# Minibinder variants against acyl carrier protein

The target is an acyl carrier protein from Pseudomonadota, one of a family of small proteins that shuttle growing acyl chains between enzymes. Its binding site spans helical surface and neighbouring loops, and faces helices 1 and 3 of a 65-residue minibinder.

Target sequence: MSTFMKSLVNRLSFAEKKQEPVEITEASIKLWLVQRMAKQLKIDPADVETDRSFDSYGLDSIVAVQVAGDLEKFLEQRLSPALLFEHRSIDELTRYLASELVTSEA

Starting binder sequence: SPAEKRKRMKKLAIAARGVFRMVDAGVDDDEKMEEILEEMKEIVAESDDEDARRLYNYAKRRKNQ

In silico complex, binder last:
Amino acid sequence: MSTFMKSLVNRLSFAEKKQEPVEITEASIKLWLVQRMAKQLKIDPADVETDRSFDSYGLDSIVAVQVAGDLEKFLEQRLSPALLFEHRSIDELTRYLASELVTSEA
Amino acid sequence: SPAEKRKRMKKLAIAARGVFRMVDAGVDDDEKMEEILEEMKEIVAESDDEDARRLYNYAKRRKNQ
């Protein structure tokens, strides 16, 4: 795991524990999904493959709906409960969400 | 077919979200939740999709907690 990734993980974990606002960026969305997937699978976040499909990890529809709901809480926005059916991997879902939530700042 | 499964699972996910939100908010509207669960049951009955059945049973279990 690169030094940059270790630093980013530490900052996001700290914010979640204190519930401080986390800047919503493509990087923070991706990291949140990595951590949430790692929690679900009970593996090290560093072992989560972000281009691997949710289906190939064996995630069923119950988990998919739960993750979408948790993501709603993180982003403080209403989201489709079918997000993980429409976007097959962390990378795809992250790109979609970043385009929907971050684009106007540029 | 994959497209039919996708449509089915999207409908079920939307319905389940309605139940989960009522449960999480402590809304005591058993009649509304039963209506949603019955709609889900009908969708599940139209197929042999085990994933659909599991989502329905999960939503029903959540209502009862």

On the target, the site includes D55, S61, I62, V65, E72, F85 and E86 in helices, and D60 and R78 through A82 in loops. All structures and binding effects here are computed rather than measured, and may be mistaken. Each candidate is built on and compared with the current lead, initially the starting binder.

## 1. I14->Y

Binder I14, in helix 1, rests against target P81. The binder with I14->Y is predicted to be a much stronger hit than the current lead, and replaces it. Tyrosine lies against target S80 and P81 and hydrogen-bonds to S80, while binder R6 gains contact with target F85. A flat ring probably suits the proline surface better than a branched chain.

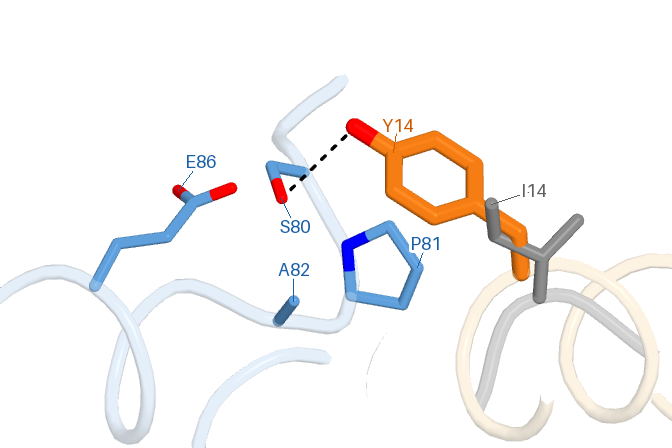
I14->Y, with the old side chain in gray, the new one in orange, and target S80, P81, A82 and E86 in blue. Dashes in these pictures mark polar contacts in a single prediction; the discussion ignores those that don't recur across predictions.

## 2. Y58->E

Binder Y58, in helix 3, touches target I62 and hydrogen-bonds to Q66. In the Y58->E variant, predicted recognition of the target is about equal to that of the current lead, which stays. Glutamate keeps the I62 contact without the Q66 bond, suggesting that neither the ring nor that bond contributes much.

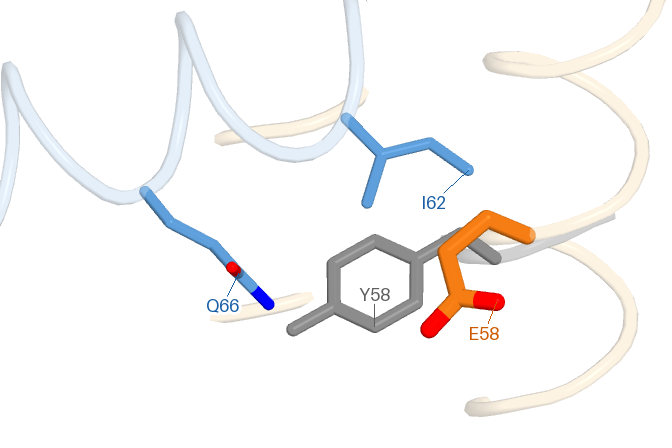
Y58->E beside target I62 and Q66.

## 3. R21->Y + L55->Y

Binder R21, in helix 1, forms a salt bridge with target E72 and lies against the like-charged R78. Binder L55, in helix 3, contacts target S61, I62 and V65. With R21->Y + L55->Y, predicted binding gets much worse, and the pair is dropped. The binder cannot be placed reliably. Lost charge pairing and crowding are both plausible causes.

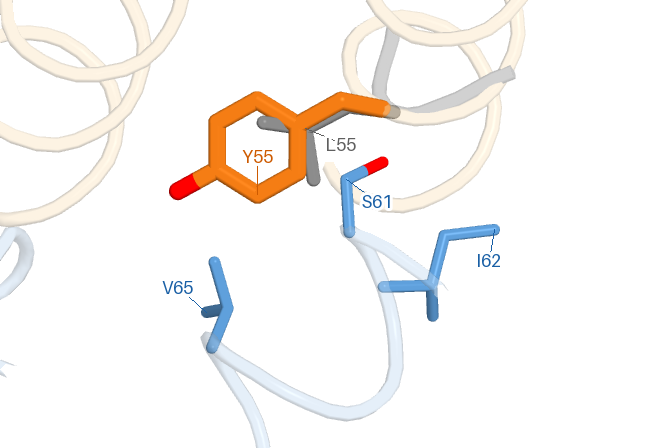
L55->Y beside target S61, I62 and V65.

## 4. D51->N

Binder D51, in helix 3, hydrogen-bonds to the side chain and backbone of target S61, close to the negative D60. Compared with the current lead, D51->N produces looser predicted binding and is not kept. Asparagine still touches S61 but bonds to it only through its own backbone, and binder L55 loses target I62. Aspartate's hydrogen bonds apparently outweigh any repulsion from D60.

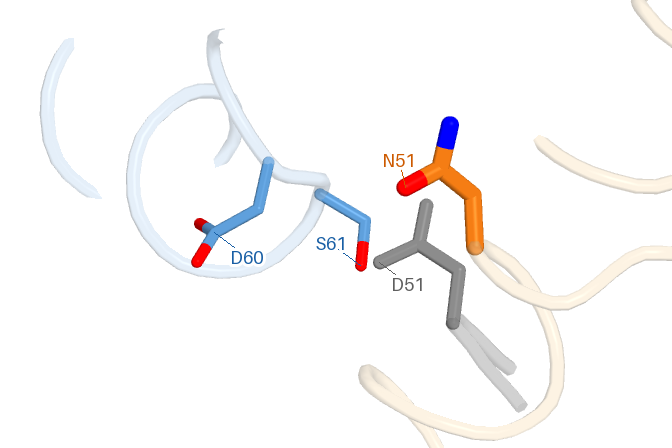
D51->N beside target D60 and S61.

## 5. R17->L

Binder R17, in helix 1, pairs with target E72, hydrogen-bonds to the L79 backbone and touches P81. Swap in R17->L and the binder is predicted to end up much weaker, so the current lead stands. No dependable binding geometry emerges. Leucine cannot make arginine's polar contacts, and its branched, nonpolar bulk may also fit poorly here.

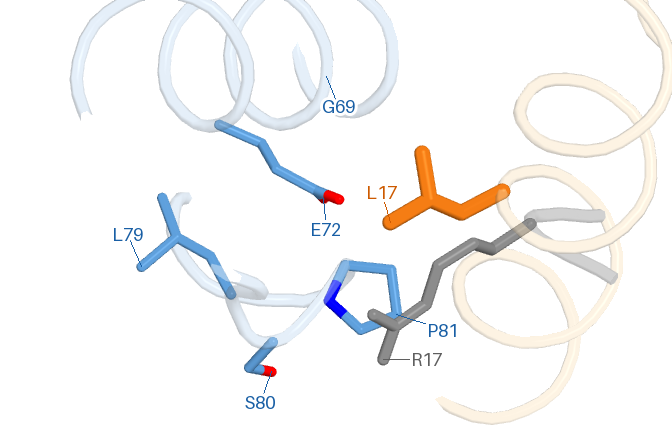
R17->L among target G69, E72, L79, S80 and P81.

## 6. M9->W + Y14->K

Binder M9, in helix 1, leans on target F85, while binder Y14 covers target S80 and P81. The binder with M9->W + Y14->K is a much weaker predicted hit than the current lead and is set aside. Its position on the target is uncertain. Tryptophan may be too large, or lysine a poor substitute for the ring, but the effects cannot be separated.

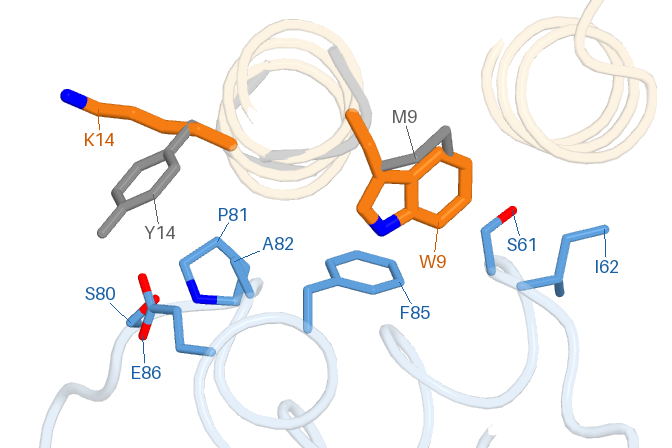
M9->W + Y14->K laid onto the current lead's pose, near target S61, I62, S80, P81, A82, F85 and E86.

## 7. R6->V + L55->K

Binder R6, in helix 1, touches target F85 near the positive R88, and binder L55 sits on target S61, I62 and V65. In the R6->V + L55->K variant, predicted recognition is far poorer than in the current lead, and neither mutation is kept. The complex is too uncertain to assign contacts, though a charged lysine against nonpolar I62 and V65 is a likely liability.

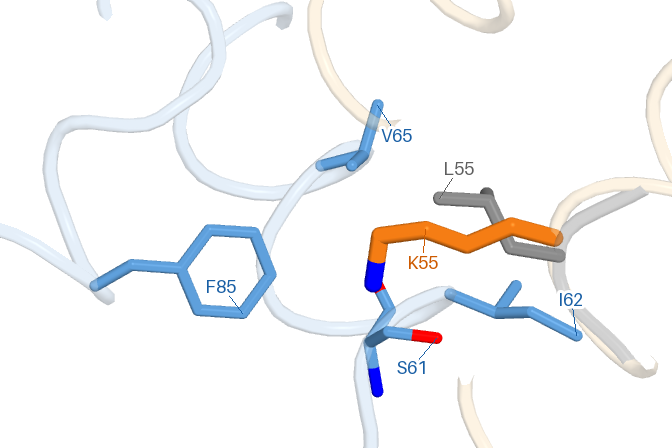
L55->K laid onto the current lead's pose, near target S61, I62, V65 and F85.

## 8. K10->I + R17->S

Binder K10, in helix 1, touches target A82 and forms a salt bridge with E86. Binder R17 engages target E72, L79 and P81. When it comes to K10->I + R17->S, predicted binding gets much better, and this candidate becomes the current lead.

Isoleucine contacts target A82, F85 and E86, and serine retains P81. Binder Y14 gains a hydrogen bond to target E86, and binder R21 takes over the bond to the target L79 backbone. Better nonpolar packing and rearranged hydrogen bonds may more than repay the lost salt bridges, although neither mutation can be credited alone.

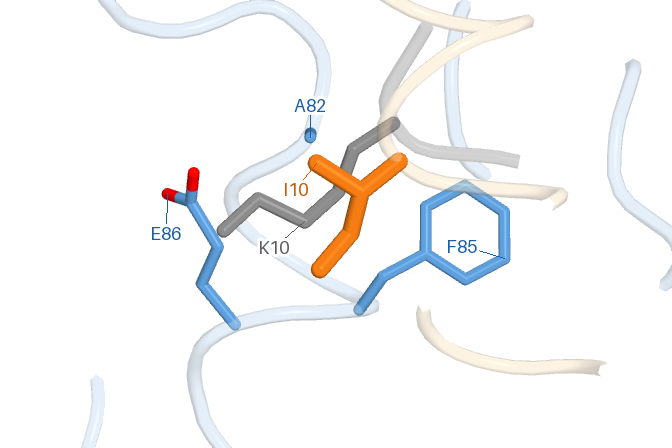
K10->I beside target A82, F85 and E86.

## 9. Y14->A

Binder Y14 now hydrogen-bonds to target S80 and E86 and lies over P81 and A82. Y14->A produces far looser predicted binding than the current lead, so tyrosine stays. Alanine only grazes P81, and is probably too short to cover this loop.

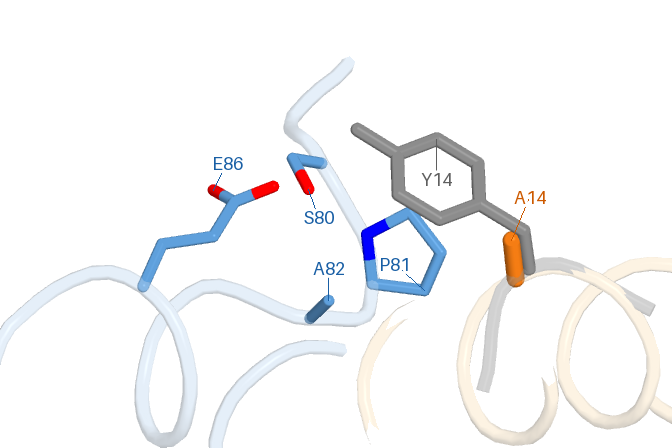
Y14->A beside target S80, P81, A82 and E86.

## 10. S17->R + Y58->W

Binder S17 touches target P81, and binder Y58 meets target I62 and Q66. Swap in S17->R + Y58->W and the candidate is expected to bind much like the current lead, which is retained. Arginine restores the salt bridge to target E72, and tryptophan spreads over I62, V65 and Q66. Losses elsewhere, including binder I10 against target F85 and binder F20 against target V65, may offset these gains.

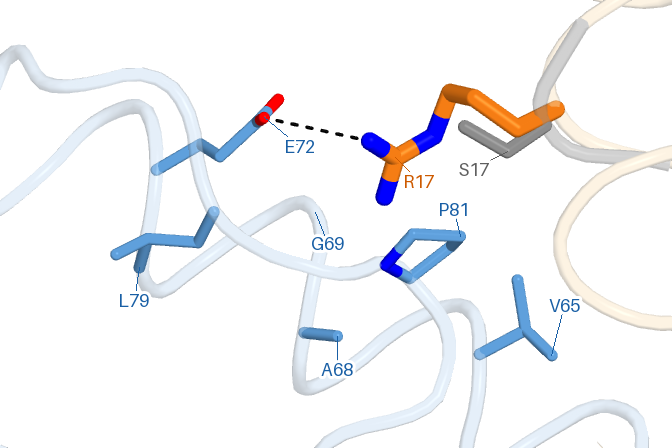
S17->R among target V65, A68, G69, E72, L79 and P81.

## 11. L55->V

Binder L55 spans target S61, I62 and V65. The binder with L55->V is predicted to be a far weaker hit than the current lead and is dropped. Valine reaches only S61, and binder D51 loses its backbone hydrogen bond to that residue. The shorter chain seems to underfill the nonpolar patch, and a new salt bridge from binder R54 to target D60 does not compensate.

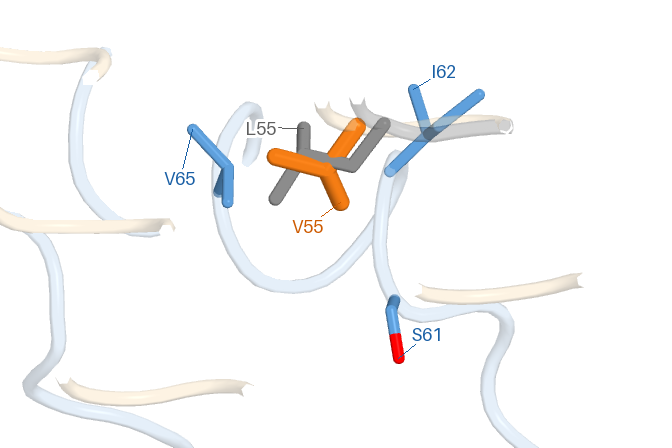
L55->V beside target S61, I62 and V65.

## 12. F20->S

Binder F20, in helix 1, rests on target V65. In the F20->S variant, modelled recognition is much poorer than in the current lead, so phenylalanine stays. Serine makes no lasting contact with the target, and binder I10 loses target F85. The ring likely provides nonpolar cover for V65 and helps seat the helix.

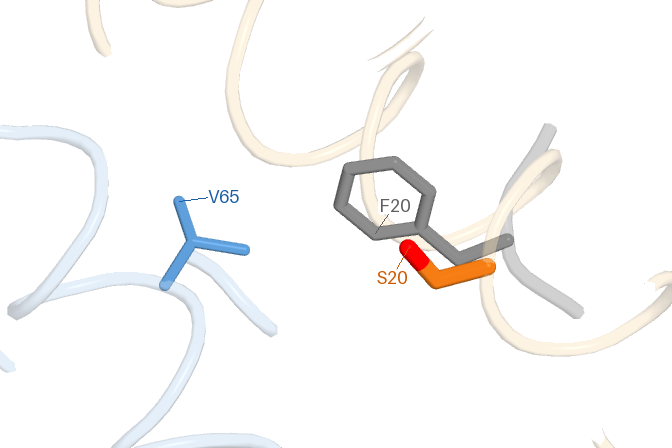
F20->S beside target V65.

## 13. Y14->D + E35->K + A45->E + R54->K

Binder Y14 engages target S80, P81, A82 and E86. Binder E35 and A45, in helix 2, have no consistent target contact, and binder R54, in helix 3, brushes target D60 and I62. With all four mutations, predicted binding gets much worse, and the current lead stands.

Aspartate keeps only target P81, binder K54 pairs with target D60, and the helix 2 positions stay off the interface. Trading the ring for a negative charge near target E86 is the likeliest cause, though it is not isolated.

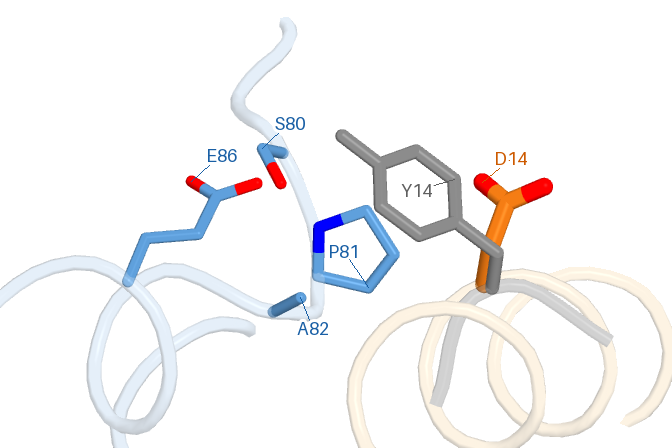
Y14->D beside target S80, P81, A82 and E86.

## 14. K5->R + Y14->H + R54->K + Y58->E

Binder K5, in helix 1, has no regular partner, and binder Y14 covers the loop around target P81. Binder R54 skims target D60 and I62, while binder Y58 meets target I62 and Q66. Together, the four mutations produce tighter predicted binding than the current lead, and all are carried forward.

Binder R5 grazes target D55, and the lysine remains marginal. Histidine keeps target P81 and glutamate keeps target I62, both without the tyrosines' hydrogen bonds. These contacts do not explain the gain.

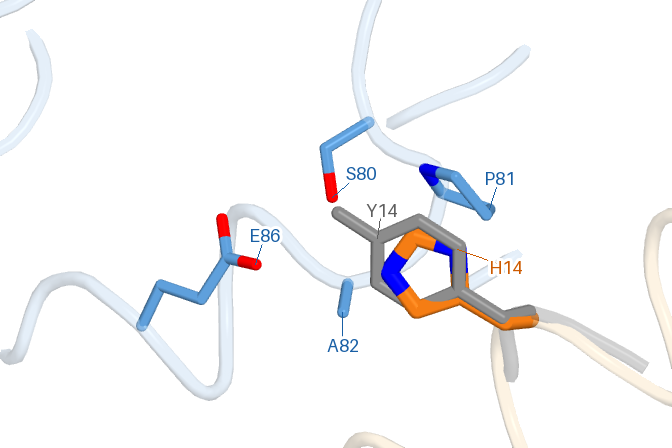
Y14->H beside target S80, P81, A82 and E86.

## 15. L55->A

Binder L55 still contacts target S61, I62 and V65. Swap in L55->A and the predicted result is a much weaker binder, which is not kept. Alanine touches only I62, and binder D51 loses its backbone hydrogen bond to target S61. As with valine, the side chain appears too small for the patch.

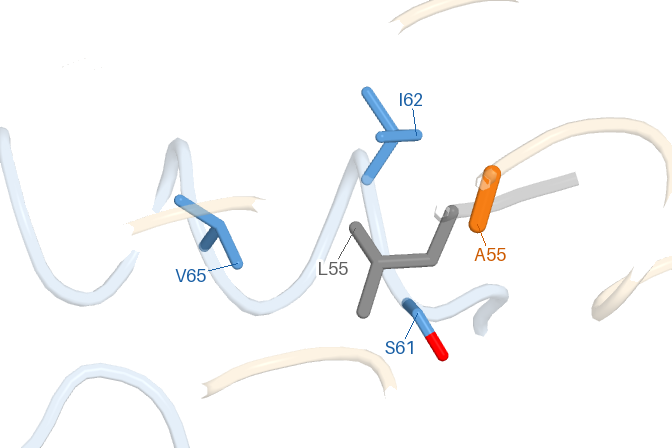
L55->A beside target S61, I62 and V65.

## 16. L55->Y

Binder L55, seated on target S61, I62 and V65, changes to tyrosine alone this time. The binder with L55->Y is a much weaker predicted hit than the current lead, so leucine stays. Tyrosine keeps those contacts, reaches target F85 and hydrogen-bonds to the S61 backbone. However, binder M9 loses target F85, and binder R6 and I10 lose contacts with target E86. The larger ring may gain its contacts by displacing helix 1.

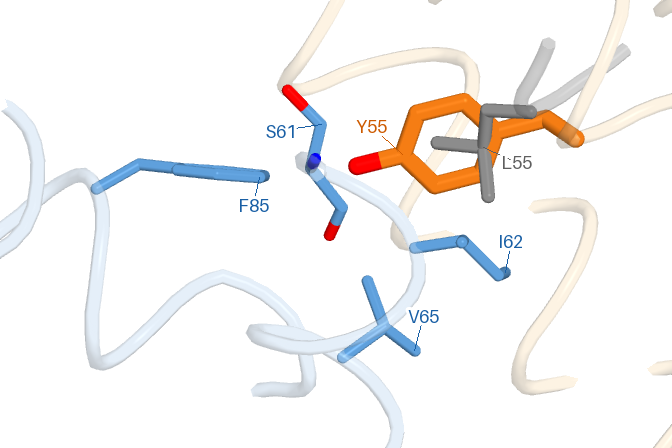
L55->Y beside target S61, I62, V65 and F85.

## 17. R5->N + R6->I + R21->T + L55->Y

Binder R5 skims target D55, and binder R6 hydrogen-bonds to the backbone of target F85 and E86. Binder R21 engages target E72 and L79, and binder L55 covers target S61, I62 and V65. In this variant, predicted recognition is far poorer than in the current lead, and nothing is kept. No reliable placement is found. L55->Y could suffice to explain the drop, leaving the other effects unresolved.

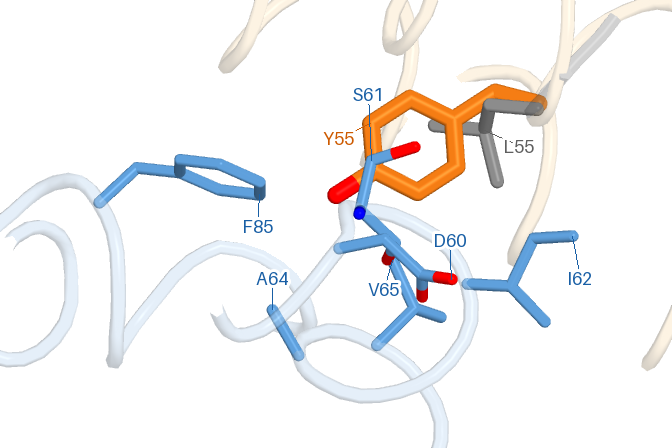
L55->Y laid onto the current lead's pose, near target D60, S61, I62, A64, V65 and F85.

## 18. R6->V

Binder R6 hydrogen-bonds to the backbone of target F85 and E86. With R6->V, predicted binding stays about where it was, and the current lead is unchanged. Valine makes only glancing contact with F85, so those bonds seem dispensable. This points to L55->K as the main problem in candidate 7, albeit on a different background.

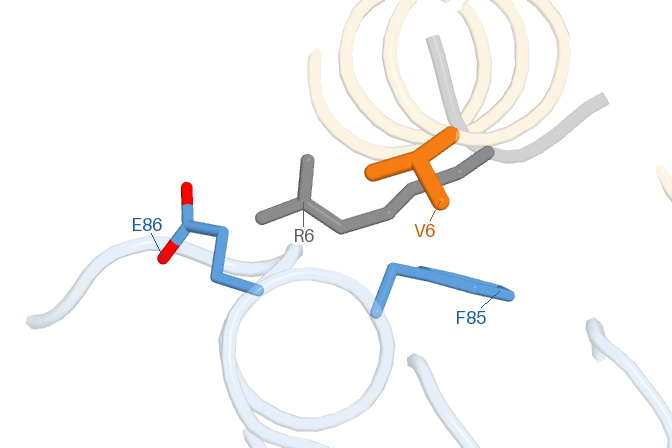
R6->V beside target F85 and E86.

## 19. A13->T

Binder A13, in helix 1, sits against target A82 and F85. Compared with the current lead, A13->T produces much looser predicted binding and is dropped. Threonine touches target V65, P81 and A82, while binder L55 loses V65 and binder R6 loses its bond to target E86. The branched, polar side chain probably disturbs a close fit.

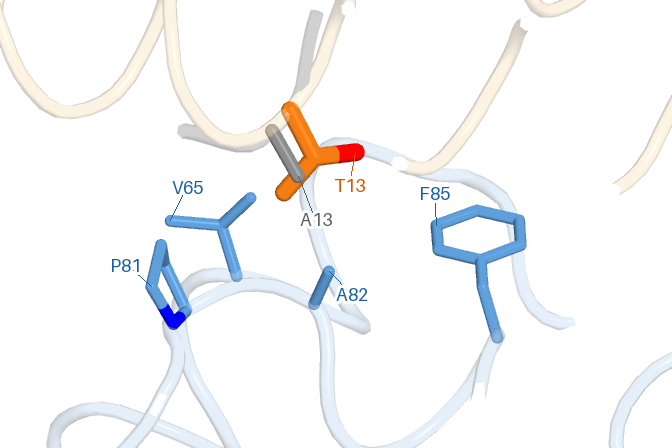
A13->T among target V65, P81, A82 and F85.

## Overall best design and interface preferences

Candidate 14 is the best overall and is predicted to bind far better than the starting binder. It differs from the start by K5->R + K10->I + I14->H + R17->S + R54->K + Y58->E.

Final binder sequence: SPAERRKRMIKLAHAASGVFRMVDAGVDDDEKMEEILEEMKEIVAESDDEDARKLYNEAKRRKNQ

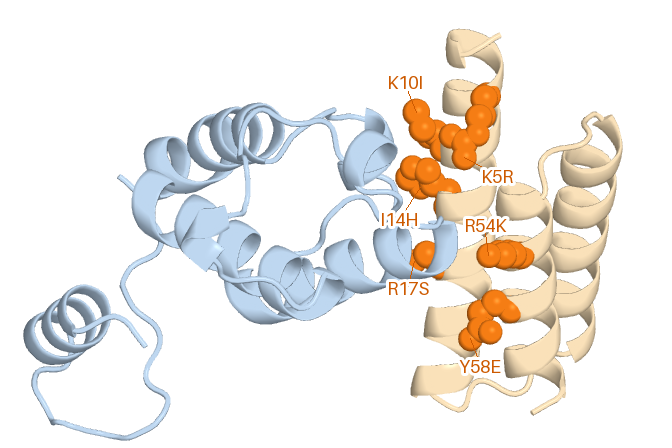
The final complex, with the target in pale blue, the binder in pale orange and side chains that differ from the start as orange spheres.

The predictions favor a closely fitted nonpolar centre on the binder: leucine at 55 against target S61, I62 and V65, phenylalanine at 20 on target V65, and a small alanine at 13. They also favor aspartate at 51, hydrogen-bonded to target S61, and a ring at 14 over target P81. Tyrosine is supported there on its own, histidine only in combination.

Binder isoleucine at 10 and serine at 17 are favored as a pair. Binder M9 on target F85 and binder R21 beside target E72 are reasonable to retain, though neither is varied alone. Binder positions 6 and 58 appear more tolerant.

In the binder, the predictions argue against shrinking or enlarging L55, and probably against charging it. They also disfavor threonine at 13, leucine at 17, asparagine at 51 and removing the rings at 14 or 20. Added contacts or salt bridges do not reliably improve predicted binding, particularly when they come at the expense of the central fit.